# Reshaping a nanobody against a sulfurtransferase

Our target is a sulfurtransferase from Gammaproteobacteria incertae sedis, or possibly one domain of it.

Target sequence: MGNLLTGEKPLAFDHDGFMIDAAEWDEEIAEKIALLDGFNSLTPGQWRVIKCLRGEFQAHQMAPPIPAHVCFITHNEPHCLDTLFTSAKEAWRIAGLPNPGEEAQAYM

Our binder is a nanobody, numbered sequentially along its chain.

Starting sequence: QVQLQESGGGLVQAGGSLRLSCAASGTITSDTYMGWYRQAPGKEREFVATISYDGSTKYADSVKGRFTISRDNAKNTVYLQMNSLKPEDTAVYYCAVIDISKRGNIYWGQGTQVTVSS

Folding the sequences together gives this model.
């Protein structure tokens, strides 16, 4: 109740570590998540992929983006999420995307 | 605000051990991670280890098996036990408190020097 009265909203993550409300994401939160997960600063190439993940999510009615498609349009090899972020799960977390669901997580 | 005080750094021979401590003043919630980062002269700060409120840990590959992070939630204190120290571990070690549930800065300590002589 108090945070809503001040216009501030707490950032929340689910049990699997995904951000619940993707609209609360910003680049400072992305750097926090990256730092917590063992990255230093994100490189420009990593940022391009992160922003593309978010752009695809927003453009496709909040459907989970397709990793190979994101890699293609950012001019990367099809497994670029593993290469750039260790895993698709890490890329998803840093991009602040919501939980893609149990079945999608199984292939991360 | 959270204030951090590191201690336990110093000079040690290669192969030796040190234990770093970092005490946090202020309120620490269950959404708070505590961690250790290090910066050698002329290099970027690098991740060493983090620990969640529940005790889940993550380590950099370069320290895995040699360093152990732990925390005492009653004292708001995080520890780094550093064994089998190598000259490449020489750095300023920084404690961090990271609350991903809130906007705002990451809280950093002032750093403690660790020097490992050959």
């Amino acid at each position: 109740m108090g945070n809503l009265l001040t216009g501030e909203k707490p950032l929340a993550f689910d049990h699997d570590g995904f951000m619940i409300d993707a609209a609360e994401w910003d680049e400072e939160i992305a750097e926090k998540i990256a730092l917590l997960d063992g990255f230093n600063s994100l490189t420009p190439g990593q940022w391009r992929v992160i922003k593309c993940l978010r752009g695809e999510f927003q453009a496709h009615q909040m459907a989970p983006p397709i990793p190979a498609h994101v890699c293609f349009i950012t001019h990367n090899e099809p497994h670029c999420l593993d290469t750039l972020f260790t895993s698709a799960k890490e890329a998803w977390r840093i991009a602040g995307l919501p939980n893609p669901g149990e079945e999608a997580q199984a292939y991360m | 605000q959270v204030q951090l005080q590191e201690s336990g750094g110093g000079l040690v021979q290669a192969g030796g051990s040190l234990r770093l401590s970092c005490a946090a003043s202020g309120t620490i919630t269950s959404d708070t991670y505590m961690g250790w980062y290090r910066q050698a002269p002329g290099k970027e700060r690098e991740f060493v280890a983090t620990i969640s409120y529940d005790g889940s840990t993550k380590y950099a590959d370069s320290v895995k098996g040699r360093f152990t992070i732990s925390r005492d939630n009653a004292k708001n204190t995080v520890y780094l036990q550093m064994n089998s120290l190598k000259p490449e571990d020489t750095a300023v070690y920084y404690c961090a408190v990271i609350d991903i549930s809130k906007r705002g800065n990451i809280y950093w300590g002032q750093g403690t020097q660790v020097t490992v002589s050959s």

The site centers on a helical stretch of the target carrying Lys32, Leu35 and Leu36, with loop residues Leu11 and Phe13 and acidic Glu24 and Asp26 nearby. The nanobody meets it mostly with CDR3 and framework side chains.

Every structure here is a computer model, and every binding effect is predicted from the modelled interface, not measured. Each variant starts from the best design so far and is compared with it.

## Ser101 to Ile, Arg103 to Phe

We begin in CDR3 with Ser101 to Ile and Arg103 to Phe, and the predicted effect is strongly negative. Ser101 had a backbone hydrogen bond to target Leu11, while Arg103 formed salt bridges with target Glu24 and Asp26. The variant cannot be placed reliably, so we cannot tell which substitution is responsible.

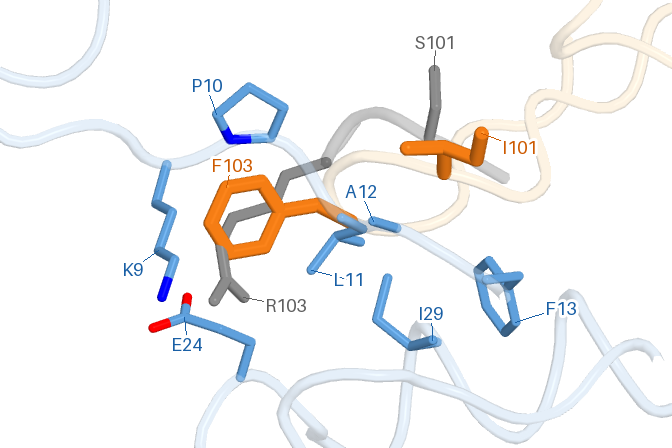
Ser101 to Ile and Arg103 to Phe, overlaid on the earlier pose near target Leu11 and Glu24, with old side chains gray, new ones orange and target residues blue. The close-ups each come from a single predicted structure, whose polar contacts are dashed; the discussion ignores those that don't recur across predictions.

## Ile100 to Leu

Changing CDR3's Ile100 to Leu has a neutral predicted effect. Leucine keeps the hydrophobic contacts with target Phe13 and Leu36 and also reaches Lys32. Either isomer seems to fit, and we keep isoleucine.

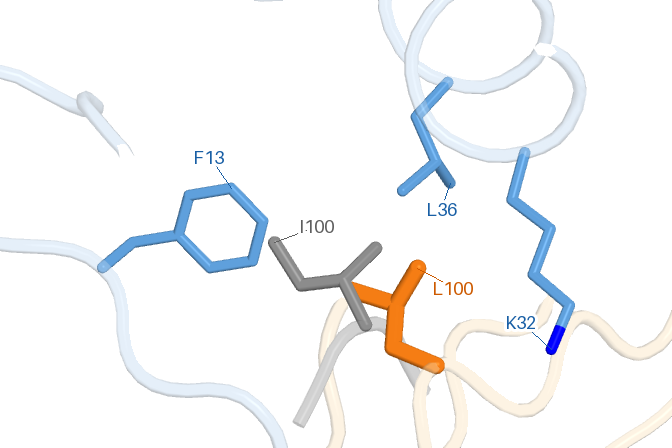
Ile100 to Leu beside target Phe13, Lys32 and Leu36.

## Thr50 to Ser, Gly104 to Asp

For Thr50 to Ser in CDR2 with Gly104 to Asp in CDR3, the prediction is sharply negative. Thr50 only grazed target Leu36, and Gly104's backbone hydrogen-bonded to target Lys32. No dependable pose emerges. Burying a carboxylate could be costly, but that is a guess.

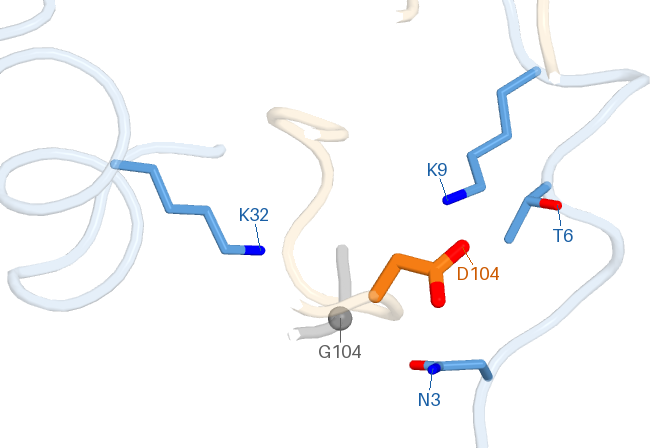
Gly104 to Asp, shown with target Lys9 and Lys32.

## Tyr33 to Leu, Lys102 to Arg

Tyr33 to Leu in CDR1, paired with Lys102 to Arg in CDR3, also has a large negative predicted effect. The tyrosine rested against target Leu36, and the lysine's backbone bonded to target Lys32. Hydrophobicity and charge are preserved, yet the variant's placement is uncertain, leaving the cause open.

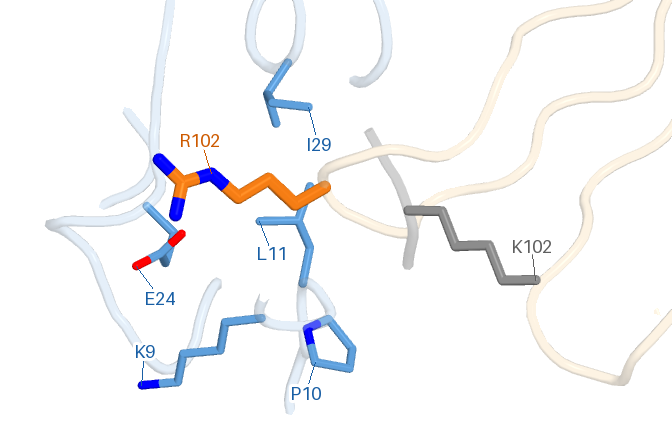
Lys102 to Arg, overlaid on the earlier pose near target Pro10, Glu24 and Ile29.

## Tyr33 to Pro, Ser56 to Ile, Lys102 to Leu, Gly104 to Leu

This variant spans all three CDRs, with Tyr33 to Pro, Ser56 to Ile, Lys102 to Leu and Gly104 to Leu. The net predicted effect is neutral.

The pose shifts. Pro33 still meets target Leu36, and position 56 stays clear. Leu102 lies against target Pro10 and Glu24, while Leu104 fills space among target Ala12, Phe13, Ile29, Lys32 and Ile33. However, the binder's Ile100 loses its hydrophobic contacts, so gains and losses may cancel. We stay with the starting design.

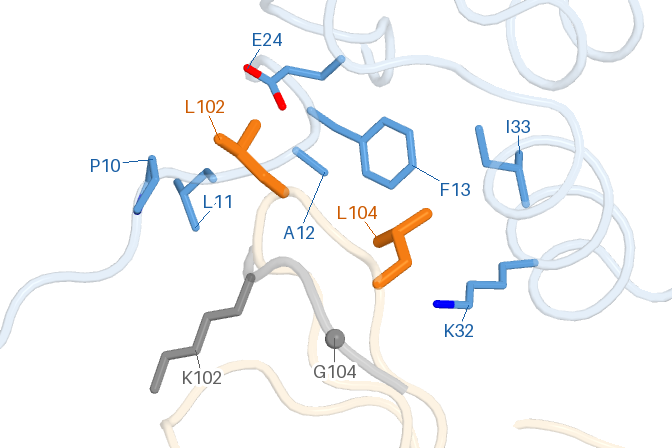
Gly104 to Leu and Lys102 to Leu near target Pro10, Phe13 and Ile33, with the old binder overlaid on the new pose.

## Thr50 to Glu, Ser101 to Asn

With Thr50 to Glu in CDR2 and Ser101 to Asn in CDR3, the predicted effect is heavily negative. The original residues brushed target Leu36 and bonded to Leu11's backbone, respectively. A charge beside leucine may be unwelcome, though without a trustworthy pose we cannot check.

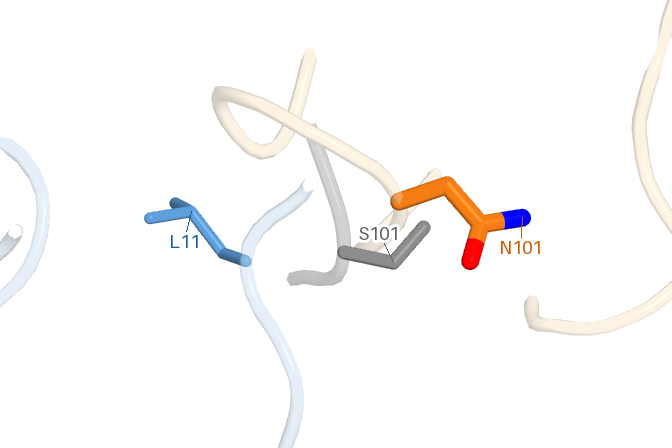
Ser101 to Asn, overlaid on the earlier pose beside target Leu11.

## Arg103 to Tyr

Next comes Arg103 to Tyr in CDR3, and its predicted effect is positive. The salt bridges to target Glu24 and Asp26 disappear, and tyrosine finds no lasting partner. Instead the pose shifts: binder Lys58 pairs with target Glu90, Ser101 hydrogen-bonds to target Lys9, and Ile100 reaches target Lys32. The benefit presumably comes from this repositioning. This becomes the best design so far.

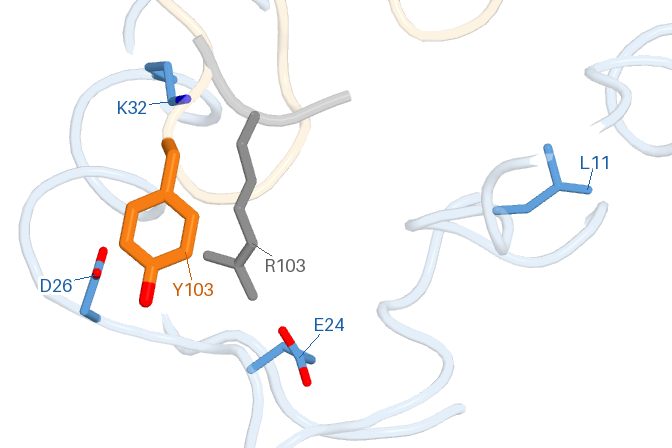
Arg103 to Tyr, shown with target Glu24, Asp26 and Lys32.

## Asp54 to Thr, Ile98 to Asn

Combining Asp54 to Thr in CDR2 with Ile98 to Asn in CDR3 gives a strongly negative prediction. Asp54 had no regular partner, whereas Ile98 sat against target Lys32, Leu35 and Leu36. The new pose is unreliable, but a polar amide on that hydrophobic surface is the likelier cause.

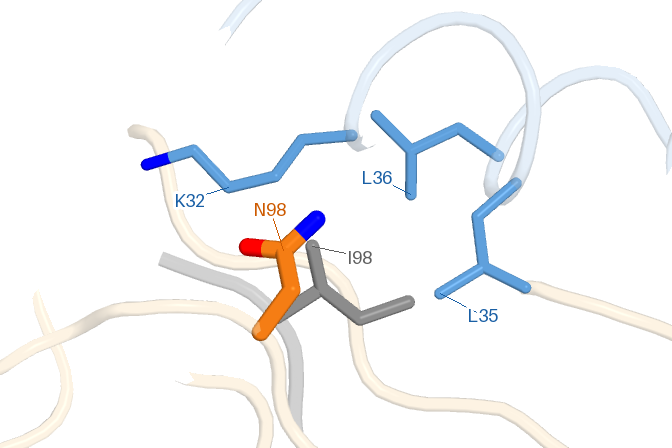
Ile98 to Asn, overlaid on the earlier pose against target Lys32, Leu35 and Leu36.

## Ser101 to Thr, Lys102 to Tyr, Gly104 to Leu, Asn105 to Arg

Within CDR3 we now have Ser101 to Thr, Lys102 to Tyr, Gly104 to Leu and Asn105 to Arg. Their joint predicted effect is strongly negative.

In a shifted pose, Thr101 touches target Lys9 without serine's hydrogen bond, and position 102 moves from target Ile29 to Lys9 and Pro10. Leu104 again settles by target Phe13 and Ile33, while position 105 stays unengaged. Some contacts vanish elsewhere, including binder Ile98's with target Lys32, but nothing clearly explains so large a drop.

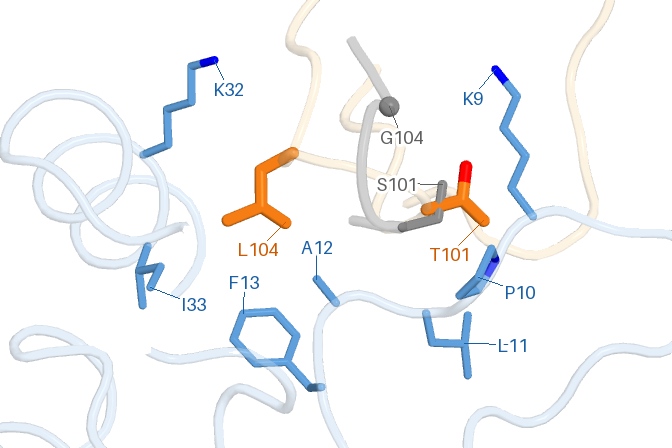
Gly104 to Leu and Ser101 to Thr near target Lys9, Phe13 and Ile33, with the old binder overlaid on the new pose.

## Thr57 to Ala, Ser101 to Val, Tyr103 to Arg, Gly104 to Met

Take Thr57 to Ala in CDR2, together with Ser101 to Val, Tyr103 to Arg and Gly104 to Met in CDR3. Here the predicted effect is positive.

The pose moves again. Position 57 remains off the interface, and Val101 leans on target Lys9 in place of a hydrogen bond. The restored Arg103 forms salt bridges with target Asp26 and Glu28 and lies along Ile29. Met104 keeps glycine's backbone bond to target Lys32 and adds a flexible hydrophobic chain against Phe13 and Ile33. Meanwhile, binder Asp31 comes close to target Glu8, a like charge.

Charge pairing and better filling plausibly both help, though we cannot divide the credit. We carry all four substitutions forward.

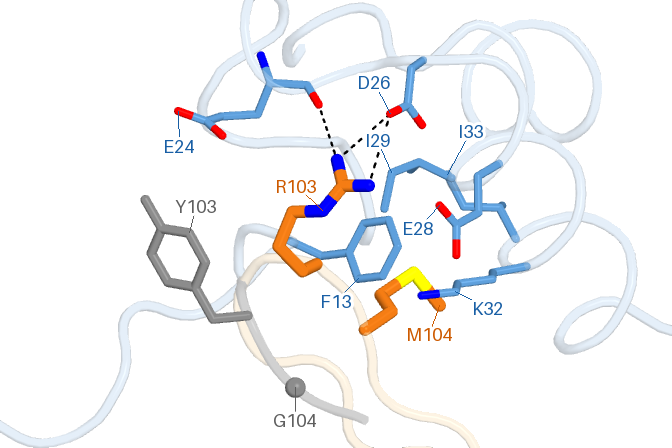
Gly104 to Met and Tyr103 to Arg among target Phe13, Asp26, Glu28 and Ile33, with the old binder overlaid on the new pose.

## Tyr33 to Ser

On its own, Tyr33 to Ser in CDR1 has a large negative predicted effect. Tyrosine covered target Leu36, which serine hardly reaches. Losing that nonpolar cover probably outweighs the polar contacts gained elsewhere. Proline's earlier tolerance, in a different pose, suggests that aromaticity is not always required.

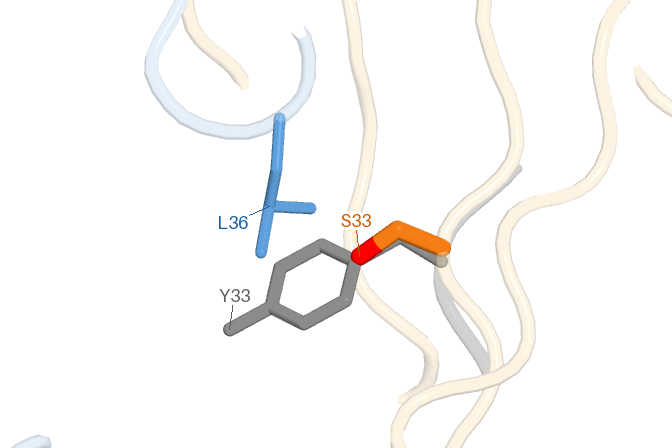
Tyr33 to Ser beside target Leu36.

## Ile106 to Val

The predicted effect of Ile106 to Val, late in CDR3, is neutral. Valine meets target Lys32 and Leu35 just as isoleucine did, and binder Ile98 gains contact with Leu35. The extra carbon appears dispensable, but for now we retain isoleucine.

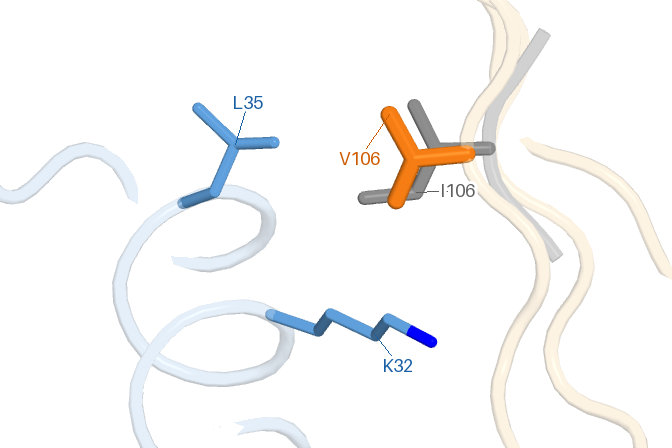
Ile106 to Val against target Lys32 and Leu35.

## Tyr33 to Thr, Ile98 to Val

Tyr33 to Thr in CDR1 and Ile98 to Val in CDR3 together come out strongly negative in the prediction. Both still touch target Leu36, but smaller side chains probably cover it less fully. Binder Ile100 also loses a backbone hydrogen bond to target Ala12.

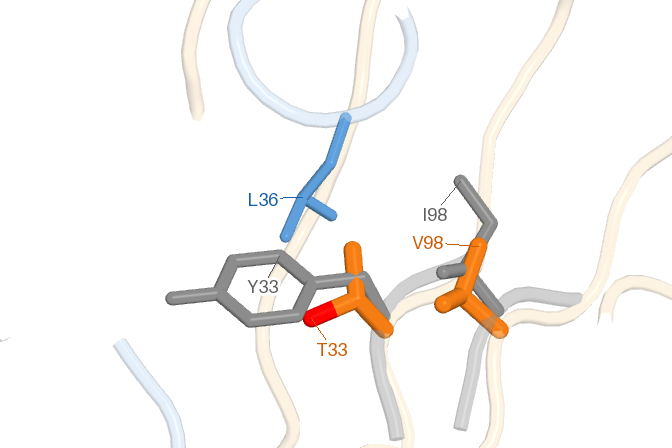
Tyr33 to Thr and Ile98 to Val around target Leu36.

## Asn105 to Pro

For Asn105 to Pro in CDR3, we see essentially no predicted effect. Asparagine had no consistent contact, and proline merely skims target Lys32. This position seems peripheral, and asparagine stays.

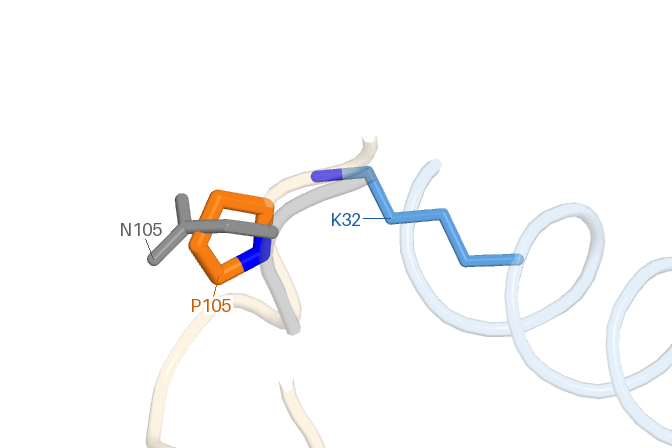
Asn105 to Pro near target Lys32.

## Lys58 to Arg

Lys58 to Arg in CDR2 is likewise predicted to be neutral. A hydrogen bond to target Asp37's backbone gives way to a salt bridge with target Glu90, apparently an even trade. We keep lysine.

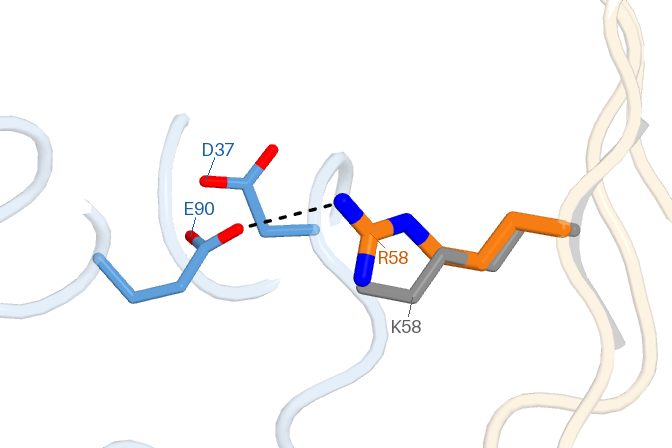
Lys58 to Arg with target Asp37 and Glu90.

## Asp31 to Ser, Ile106 to Val

Pairing Asp31 to Ser in CDR1 with Ile106 to Val in CDR3 yields a positive predicted effect. Asp31 touched target Leu11 but sat near the negative Glu8. Serine removes that repulsion and only brushes Leu11, while Val106 maintains contact with target Lys32 and Leu35. Since valine alone was neutral, the gain probably comes from position 31. We keep both.

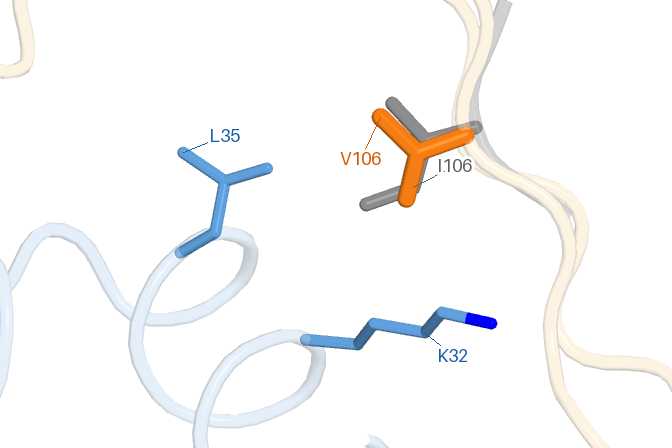
Ile106 to Val, shown with target Lys32 and Leu35.

## The resulting design

That variant is the best overall, with a confidently modelled interface and a large positive predicted effect relative to the start. It carries Asp31 to Ser, Thr57 to Ala, Ser101 to Val, Gly104 to Met and Ile106 to Val.

Final sequence: QVQLQESGGGLVQAGGSLRLSCAASGTITSSTYMGWYRQAPGKEREFVATISYDGSAKYADSVKGRFTISRDNAKNTVYLQMNSLKPEDTAVYYCAVIDIVKRMNVYWGQGTQVTVSS

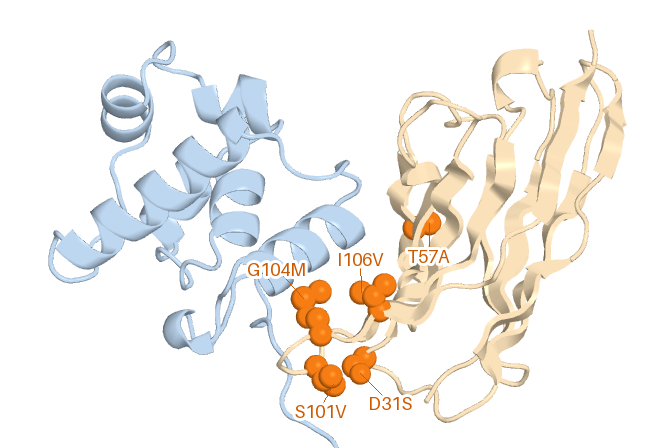
The final complex, with the target pale blue, the binder pale orange and side chains that differ from the start as orange spheres.

## What this target wants

The predictions favor hydrophobic cover over target Leu35 and Leu36, supplied by the binder's Tyr33, Tyr37, Ile98 and Trp108, with valine or isoleucine at 106.

Along CDR3, they favor aliphatic side chains at 100 and 104 against target Phe13, with Met104 also reaching Ile33, although leucine at 104 did not guarantee a gain. Backbone hydrogen bonds to target Pro10, Ala12 and Lys32 hold the modelled loop in place. In the final pose, binder Lys102 and Arg103 complement target Glu24, Asp26 and Glu28, though tyrosine at 103 was favored in an earlier setting.

They argue against small polar residues at binder position 33 and, less directly, against a polar residue at 98 or an acid at 31, facing target Glu8.